# Redesigning an antibody against a DUF1858 protein

An arginine on a target helix meets both chains of the starting antibody Fv, pairing with a VH glutamate and resting against a VL phenylalanine. It belongs to the DUF1858 domain-containing protein of Thermococcus onnurineus.

Target sequence: MEVKECDDNLDEIIEDTNVAKLLRAYPQSLEILVKYGFSPLQNPAMRKTLARTVTLRQAKKLLGMSDEKFEKMMEELKKLEKRD

Starting design: VH: QVQLVQSGAEVKKPGASVKVSCKASGYTFTNSLTHWVRQAPGQGLEWMGTINEQYNIINYAQKFQGRVSMTRDTSTSTVYMELSSLRYEDTAVYYCARVTYTETYTGGEETLLELSYWGQGTLVTVSS VL: QSVLTQPASVSGSPGQSITISCTGTSSDVEDDDDVSWYQQHPGKAPKLMIYENSNRPSGVSSRFSGSKSGNTASLTISGLQAEDEADYYCFSFLNPNNYVFGGGTKLTVL

Structure prediction before any mutation:
Amino acid sequence: MEVKECDDNLDEIIEDTNVAKLLRAYPQSLEILVKYGFSPLQNPAMRKTLARTVTLRQAKKLLGMSDEKFEKMMEELKKLEKRD
Amino acid sequence: QVQLVQSGAEVKKPGASVKVSCKASGYTFTNSLTHWVRQAPGQGLEWMGTINEQYNIINYAQKFQGRVSMTRDTSTSTVYMELSSLRYEDTAVYYCARVTYTETYTGGEETLLELSYWGQGTLVTVSS
Amino acid sequence: QSVLTQPASVSGSPGQSITISCTGTSSDVEDDDDVSWYQQHPGKAPKLMIYENSNRPSGVSSRFSGSKSGNTASLTISGLQAEDEADYYCFSFLNPNNYVFGGGTKLTVL
């Protein structure tokens, strides 16, 4: 039973996090995603058409990202969870 | 203006498959997301899945996983939905609908609307 | 049962205003999830009336308005007319494999 525990729309950033929801919850994630090769997201329309269709794991595959680069991106993204 | 034209009505037997087409006109294949939605007689709308035609990214509703297949032909701006192992309960009107953004906007912001373009619907009847 | 709950029916007289609700009833529905609204006349494809909670597409009468507060979205139709008699559906993106329509509301104009 994987009942959701989030009651304020703040989600843990994991590989299965949807990219569109990530951008909504953590707007600073845009700069990180573009830095790691997700440049189509600079176009606002892509945030509703492409970003809705993929998780971070699927984005890795779409971009041909190495495991090492992906892990670095995830580390940078997870730092957004700690910003208060 | 985008127009979505679907293939004609079909009558199928239980256990068969059906493949419905949805052809877009009014612009070339671009950054768009096509949804498939069905509606059984007297019932509400039921989401089936999406295909991002540009990147060939496909997501299915869990209910249809394993029976539905969505494909596209970029040269004809056509998407297809195939439903296999048909049951009587699959009798419905099948719609395609698009979330689109066009690059014809020069110098301005892109207009992105939810399901603003709908096909006319394809009745699929599953009968013995 | 849909995770977006709508009343099965609502009714009003010509000239009145009515509101159709759409409430997220599952923890999967987030307060920030945008809602769109669709009108469907018998035998026809649905028509987009409201997107992103409150925006009207070109060609949709200003009699239609949308709002959202917390997990409840509302479609309000002012100045009811006979042609407003139709089925109305809310719709939301929850995740890549889960887009959801509400169960639908039949509007009757008496």

All structures and binding changes here come from a computational model, not from measurement. Numbering runs sequentially along each chain. Binder residues are marked VH or VL, and unmarked residues are the target's. Each round starts from the reference, the best design so far.

## Round 1: VH G107D/VL P96A

Problem: VH Gly107 has no steady contact, and VL Pro96 rests on Asn18 and Thr53. What do these substitutions do to the strength of the complex?

Solution: They are predicted to strengthen it, and both are kept. VL Ala96 retains only Thr53. VH Asp107 makes no lasting contact, though its charge may suit this basic site.

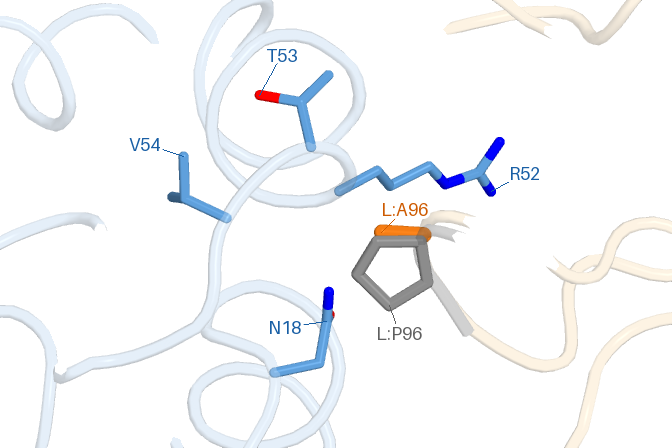
VL P96A (old side chain gray, new orange) beside target Asn18, Thr53 and Val54 (blue). These views use one predicted model apiece and draw its polar contacts as dashes; the text follows the consensus of the predictions, so the two can differ.

## Round 2: VL F93E/N95D

Problem: VL Phe93 lies against Ala20, Lys21 and Arg52, while VL Asn95 grazes Asn18 and Lys21. How does this pair affect binding?

Solution: It enhances predicted binding and joins the reference. The pose shifts, and VL Glu93 forms salt bridges with Arg24 and Arg52, while VL Asp95 brushes Lys21. Better charge matching is the likely reason.

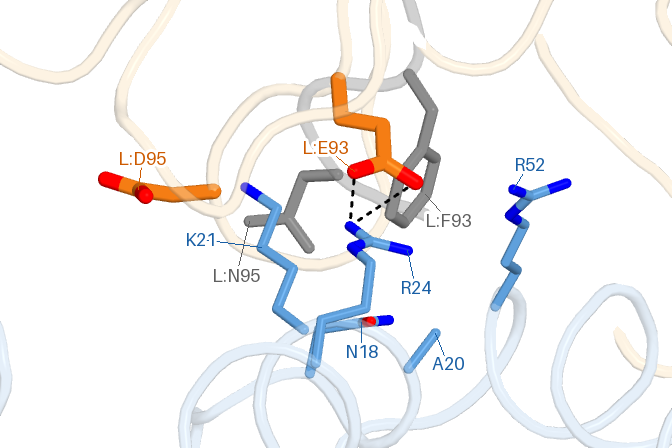
VL F93E/N95D with target Lys21, Arg24 and Arg52.

## Round 3: VH I57V/VL S27G

Problem: VH Ile57 touches Thr53, Val54 and Leu62, while VL Ser27 has no stable partner. Does this version improve on the reference?

Solution: No, computed binding is on a par, and the reference stays. The shorter VH Val57 loses Leu62, suggesting that this contact is dispensable.

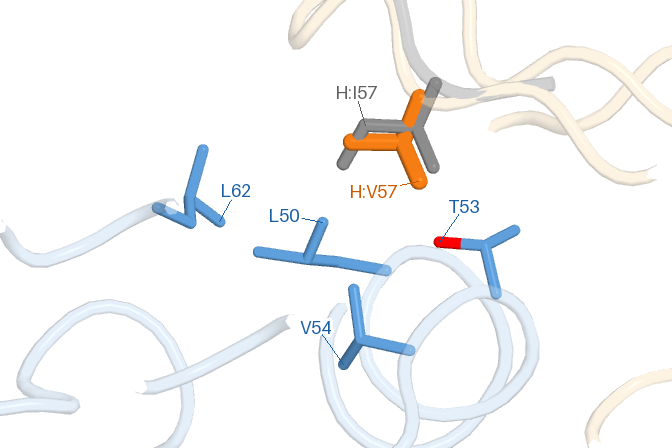
VH I57V with target Thr53, Val54 and Leu62.

## Round 4: VH S32V/L112P

Problem: VH Ser32 skims Thr49, and VH Leu112 sits against Pro44, Ala45 and Lys48. Do the substitutions leave affinity intact?

Solution: No, predicted affinity drops sharply, and neither is kept. No reliable pose emerges, so the new contacts are unknown. Proline may distort CDR-H3.

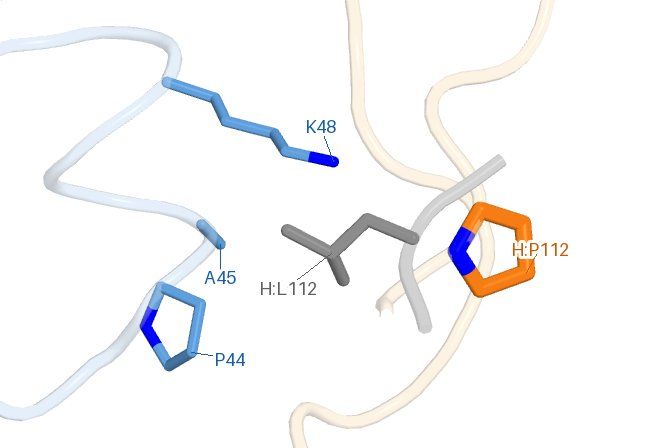
VH L112P with target Pro44, Ala45 and Lys48.

## Round 5: VL E93R/Y99E

Problem: VL Glu93 touches Lys21 and bridges Arg24 and Arg52, while VL Tyr99 just reaches Arg52. Does this pair make a better binder?

Solution: No, it is predicted to be about the same, so the reference stands. VL Arg93 hydrogen-bonds to Asn18, and VL Glu99 pairs with Arg52. The new acid may compensate for the lost one.

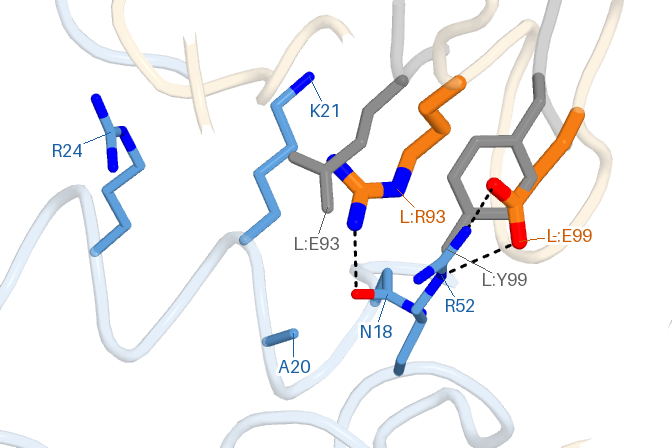
VL E93R/Y99E with target Asn18, Arg24 and Arg52.

## Round 6: VH L33A/VL E93F

Problem: VH Leu33 contacts Thr49, Arg52 and Thr53, and VL Glu93 bridges both arginines. Is this version worse than the reference?

Solution: Yes, it is expected to bind worse and is dropped. The pose shifts, VH Ala33 loses steady contact, and VL Phe93 trades salt bridges for packing. Either loss could be responsible.

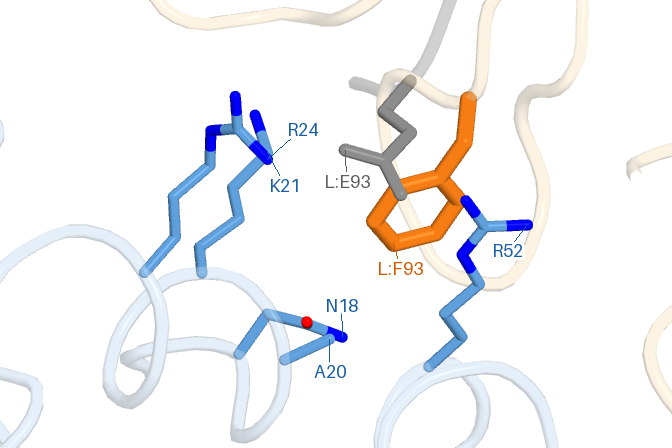
VL E93F with target Lys21, Arg24 and Arg52.

## Round 7: VH L112Y/VL L94F

Problem: VH Leu112 meets Pro44, Ala45 and Lys48, and the VL Leu94 backbone hydrogen-bonds to Lys21. What do two aromatic rings do to the complex?

Solution: They greatly weaken the modelled complex and are discarded. VH Tyr112 keeps the same partners, but VL Phe94 loses the hydrogen bond and VL Glu93 releases Lys21 and Arg24. Extra bulk may unseat CDR-L3.

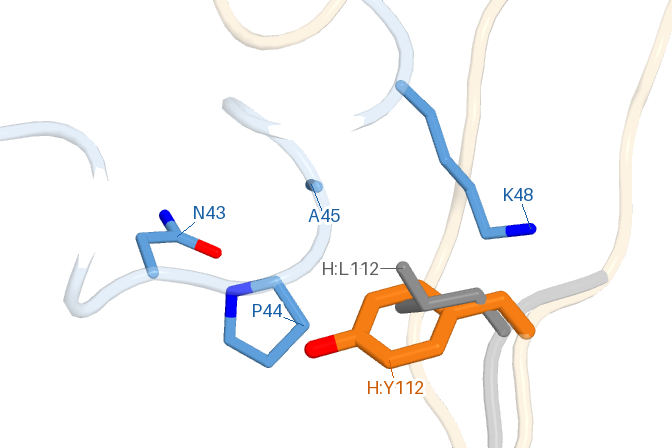
VH L112Y with target Pro44, Ala45 and Lys48.

## Round 8: VL E93F/N97D

Problem: VL Glu93 bridges the arginines, while VL Asn97 hydrogen-bonds to Asn18, Gln58 and the Thr53 backbone. How do these substitutions affect binding?

Solution: They severely impair predicted binding and are not kept. The pose shifts, both bridges vanish, and VL Asp97 holds no steady contact, perhaps because its side chain cannot donate hydrogen bonds.

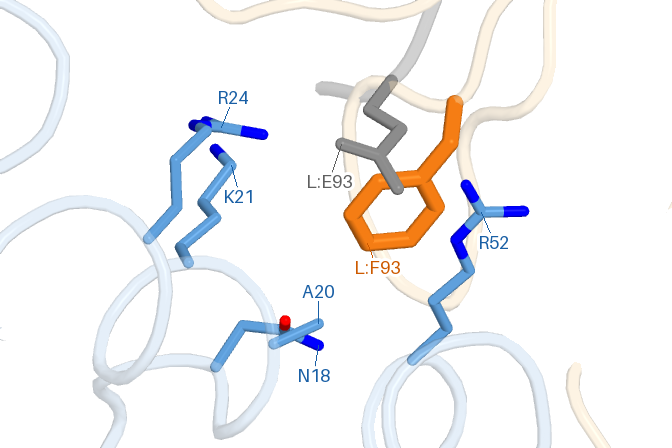
VL E93F with target Ala20, Arg24 and Arg52.

## Round 9: VH N31G/N52F

Problem: VH Asn31 touches Ala45, and VH Asn52 touches Thr53. Compared with the reference, does binding improve?

Solution: Yes, predicted binding improves, and both substitutions carry forward. VH Phe52 covers Met46, Thr49, Leu50 and Thr53, while VH Gly31 grazes Thr49. Burying this largely nonpolar patch plausibly helps, though the glycine may contribute.

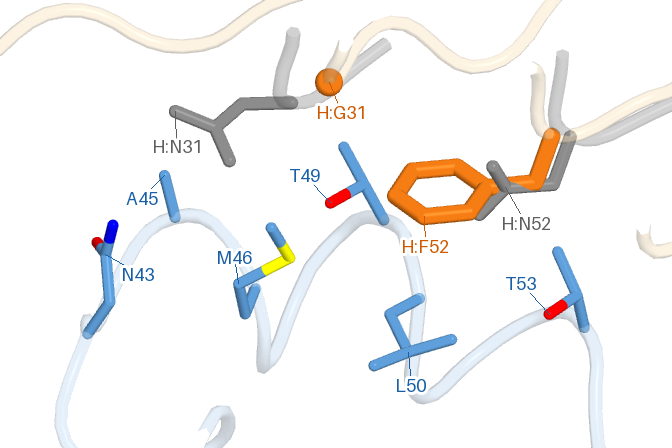
VH N31G/N52F with target Met46, Thr49, Leu50 and Thr53.

## Round 10: VH D107G/VL D95N

Problem: VH Asp107 has no steady partner, and VL Asp95 only brushes Lys21. Does restoring the original residues leave affinity intact?

Solution: No, computed affinity falls steeply, so both aspartates stay. Neither replacement holds the target, and a few contacts with Arg24 and Thr49 disappear elsewhere. Direct contacts explain little, but longer-range charge attraction may matter.

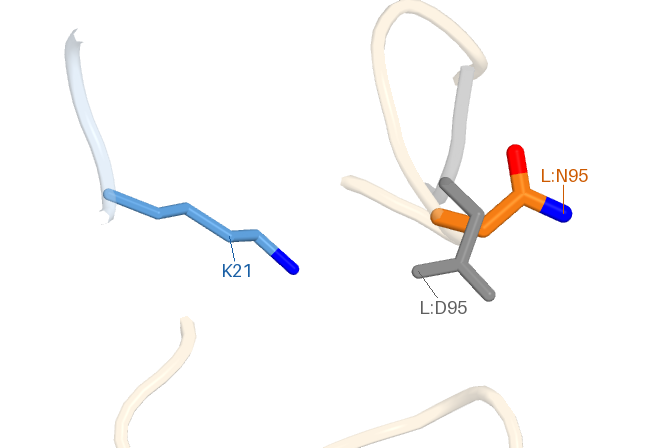
VL D95N with target Lys21.

## Round 11: VH F52L/VL E30G

Problem: VH Phe52 covers Met46, Thr49, Leu50 and Thr53, while VL Glu30 now lacks a stable contact. Does this pair make a better binder?

Solution: No, the prediction is a worse one, and it is set aside. VH Leu52 reaches only Leu50 and Thr53. Reduced coverage or the lost negative charge could explain the decline.

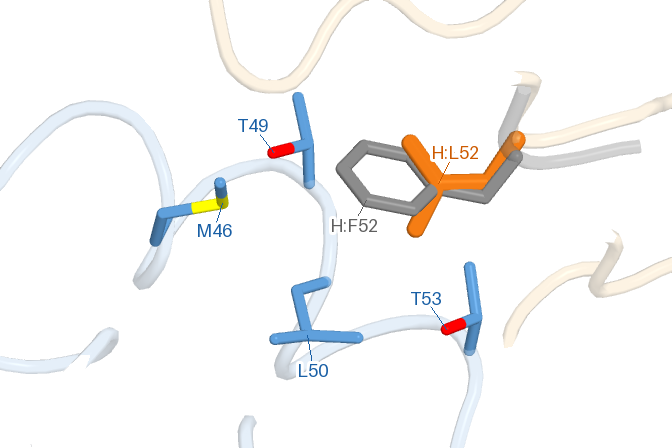
VH F52L with target Met46, Thr49, Leu50 and Thr53.

## Round 12: VL D34Q/N97F

Problem: VL Asp34 bridges Arg24 and Arg52, and VL Asn97 bonds to Asn18, Thr53 and Gln58. Is this version worse than the reference?

Solution: Yes, it is predicted to bind far worse and is rejected. In a different pose, VL Gln34 merely touches Arg52, while VL Phe97 meets Leu50 and bonds to Thr53 through its own backbone. The lost polar networks are the probable cause.

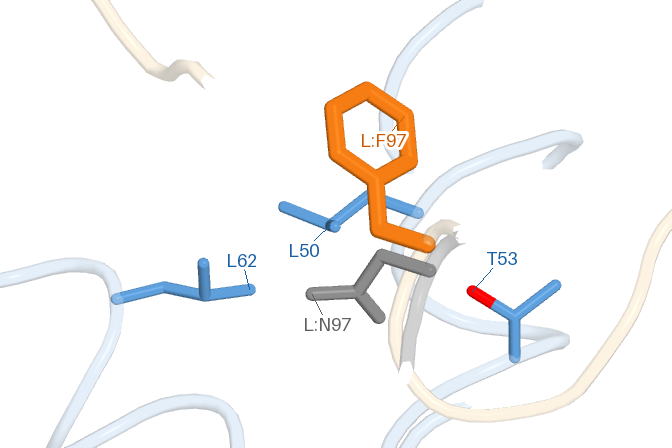
VL N97F with target Leu50, Thr53 and Leu62, the old binder overlaid on the new pose.

## Round 13: VL S26A/D32Y

Problem: VL Ser26 makes no lasting contact, and the VL Asp32 backbone bonds to Arg24. What happens to the strength of the complex?

Solution: It weakens in the model, so the reference stands. VL Tyr32 leans on Lys21 and loses the Arg24 bond, while VL Asp33 loses its Lys21 bridge. The ring may disturb this acidic loop.

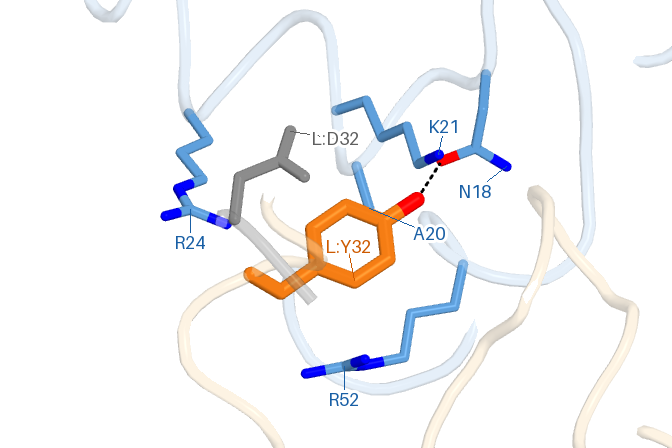
VL D32Y with target Lys21 and Arg24, the old binder overlaid on the new pose.

## Round 14: VL D34R/E52T

Problem: VL Asp34 pairs with Arg24 and Arg52, and VL Glu52 with Lys48 and Arg52. How does replacing them affect binding?

Solution: Predicted binding is badly impaired, and the acids stay. VL Thr52 has no steady partner, and VL Arg34 puts positive charge beside Arg52. Repulsion probably compounds the loss of salt bridges.

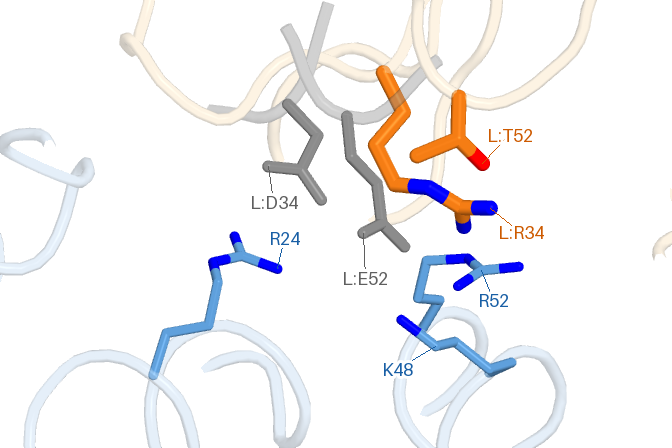
VL D34R/E52T with target Arg24, Lys48 and Arg52.

## Round 15: VL L94F/A96P

Problem: The VL Leu94 backbone bonds to Lys21, while VL Ala96 now has no stable contact. Does this version improve on the reference?

Solution: No, modelled binding declines, and the pair is dropped. VL Phe94 keeps the bond and VL Pro96 meets Thr53 and Val54, but VL Asp34 loses its Arg52 bridge. A bulkier, stiffer loop may displace its neighbors.

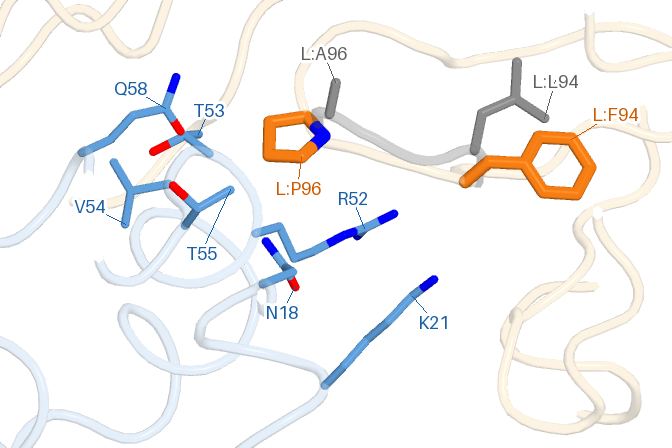
VL L94F/A96P with target Lys21, Thr53 and Val54, the old binder overlaid on the new pose.

## Round 16: VH L33F/VL D31Y

Problem: VH Leu33 rests on Thr49 and Thr53, and VL Asp31 has no steady partner. Does affinity survive these substitutions?

Solution: No, expected affinity drops sharply, and neither is kept. VH Phe33 also reaches Arg52, which loses its bridges to VL Asp34 and VL Glu52. The ring may crowd the arginine, and removing an acid may add to the cost.

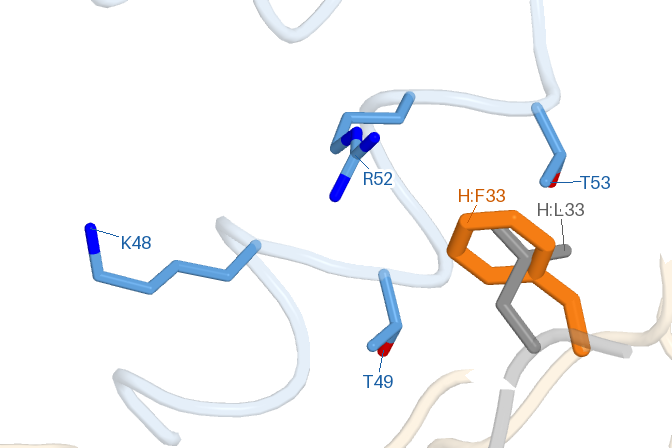
VH L33F with target Thr49, Arg52 and Thr53.

## Round 17: VH F52L/VL D32T

Problem: VH Phe52 covers the Met46 patch, and the VL Asp32 backbone bonds to Arg24. Does this pair make a better binder?

Solution: No, it is predicted to be worse and is discarded. VL Thr32 preserves the bond but not the charge, and VH Leu52 again misses Met46. Either could matter.

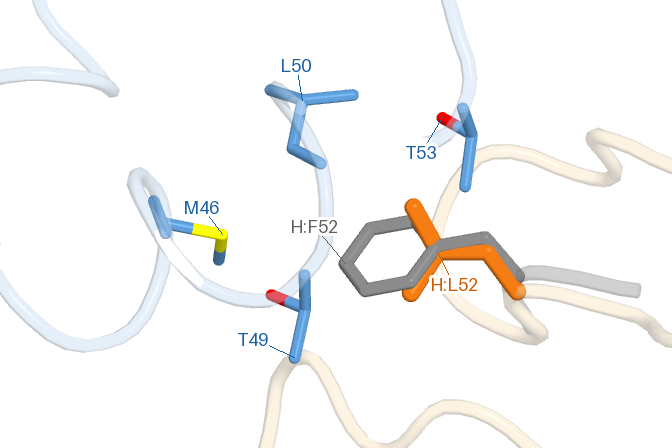
VH F52L with target Met46, Thr49, Leu50 and Thr53.

## What this target wants

The best design comes from round 9 and carries VH N31G/N52F/G107D and VL F93E/N95D/P96A. It is predicted to bind far better than the start, with a confidently modelled interface.

Final design: VH: QVQLVQSGAEVKKPGASVKVSCKASGYTFTGSLTHWVRQAPGQGLEWMGTIFEQYNIINYAQKFQGRVSMTRDTSTSTVYMELSSLRYEDTAVYYCARVTYTETYTDGEETLLELSYWGQGTLVTVSS VL: QSVLTQPASVSGSPGQSITISCTGTSSDVEDDDDVSWYQQHPGKAPKLMIYENSNRPSGVSSRFSGSKSGNTASLTISGLQAEDEADYYCFSELDANNYVFGGGTKLTVL

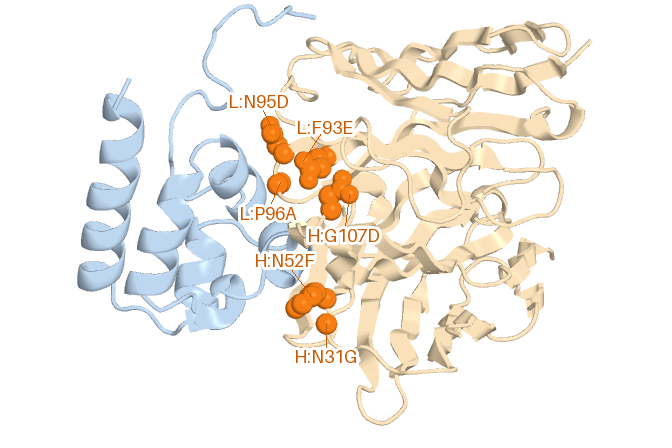
The final complex, target pale blue and binder pale orange, with side chains changed from the start as orange spheres.

Because substitutions come in pairs, lessons about single positions are inferences. Above all, the predictions favor acids facing Lys21, Arg24, Lys48 and Arg52. VL Asp33, VL Asp34, VL Glu52 and VL Glu93 supply the salt bridges, although an acid at VL 99 may stand in for the last. Even acids with little direct contact, VH Asp107 and VL Asp95, appear valuable together.

The predictions also favor an aromatic ring at VH 52 over Met46 and Leu50, leucines at VH 33 and VH 112, a branched nonpolar residue at VH 57, and a hydrogen-bonding amide at VL 97. VH Tyr101 and VH Asn59 add hydrogen bonds to Arg52 and Thr53, but remain untested.

They disfavor removing acids without compensation, placing positive charge or extra bulk beside Arg52, and introducing proline at VH 112 or VL 96, or phenylalanine at VL 94.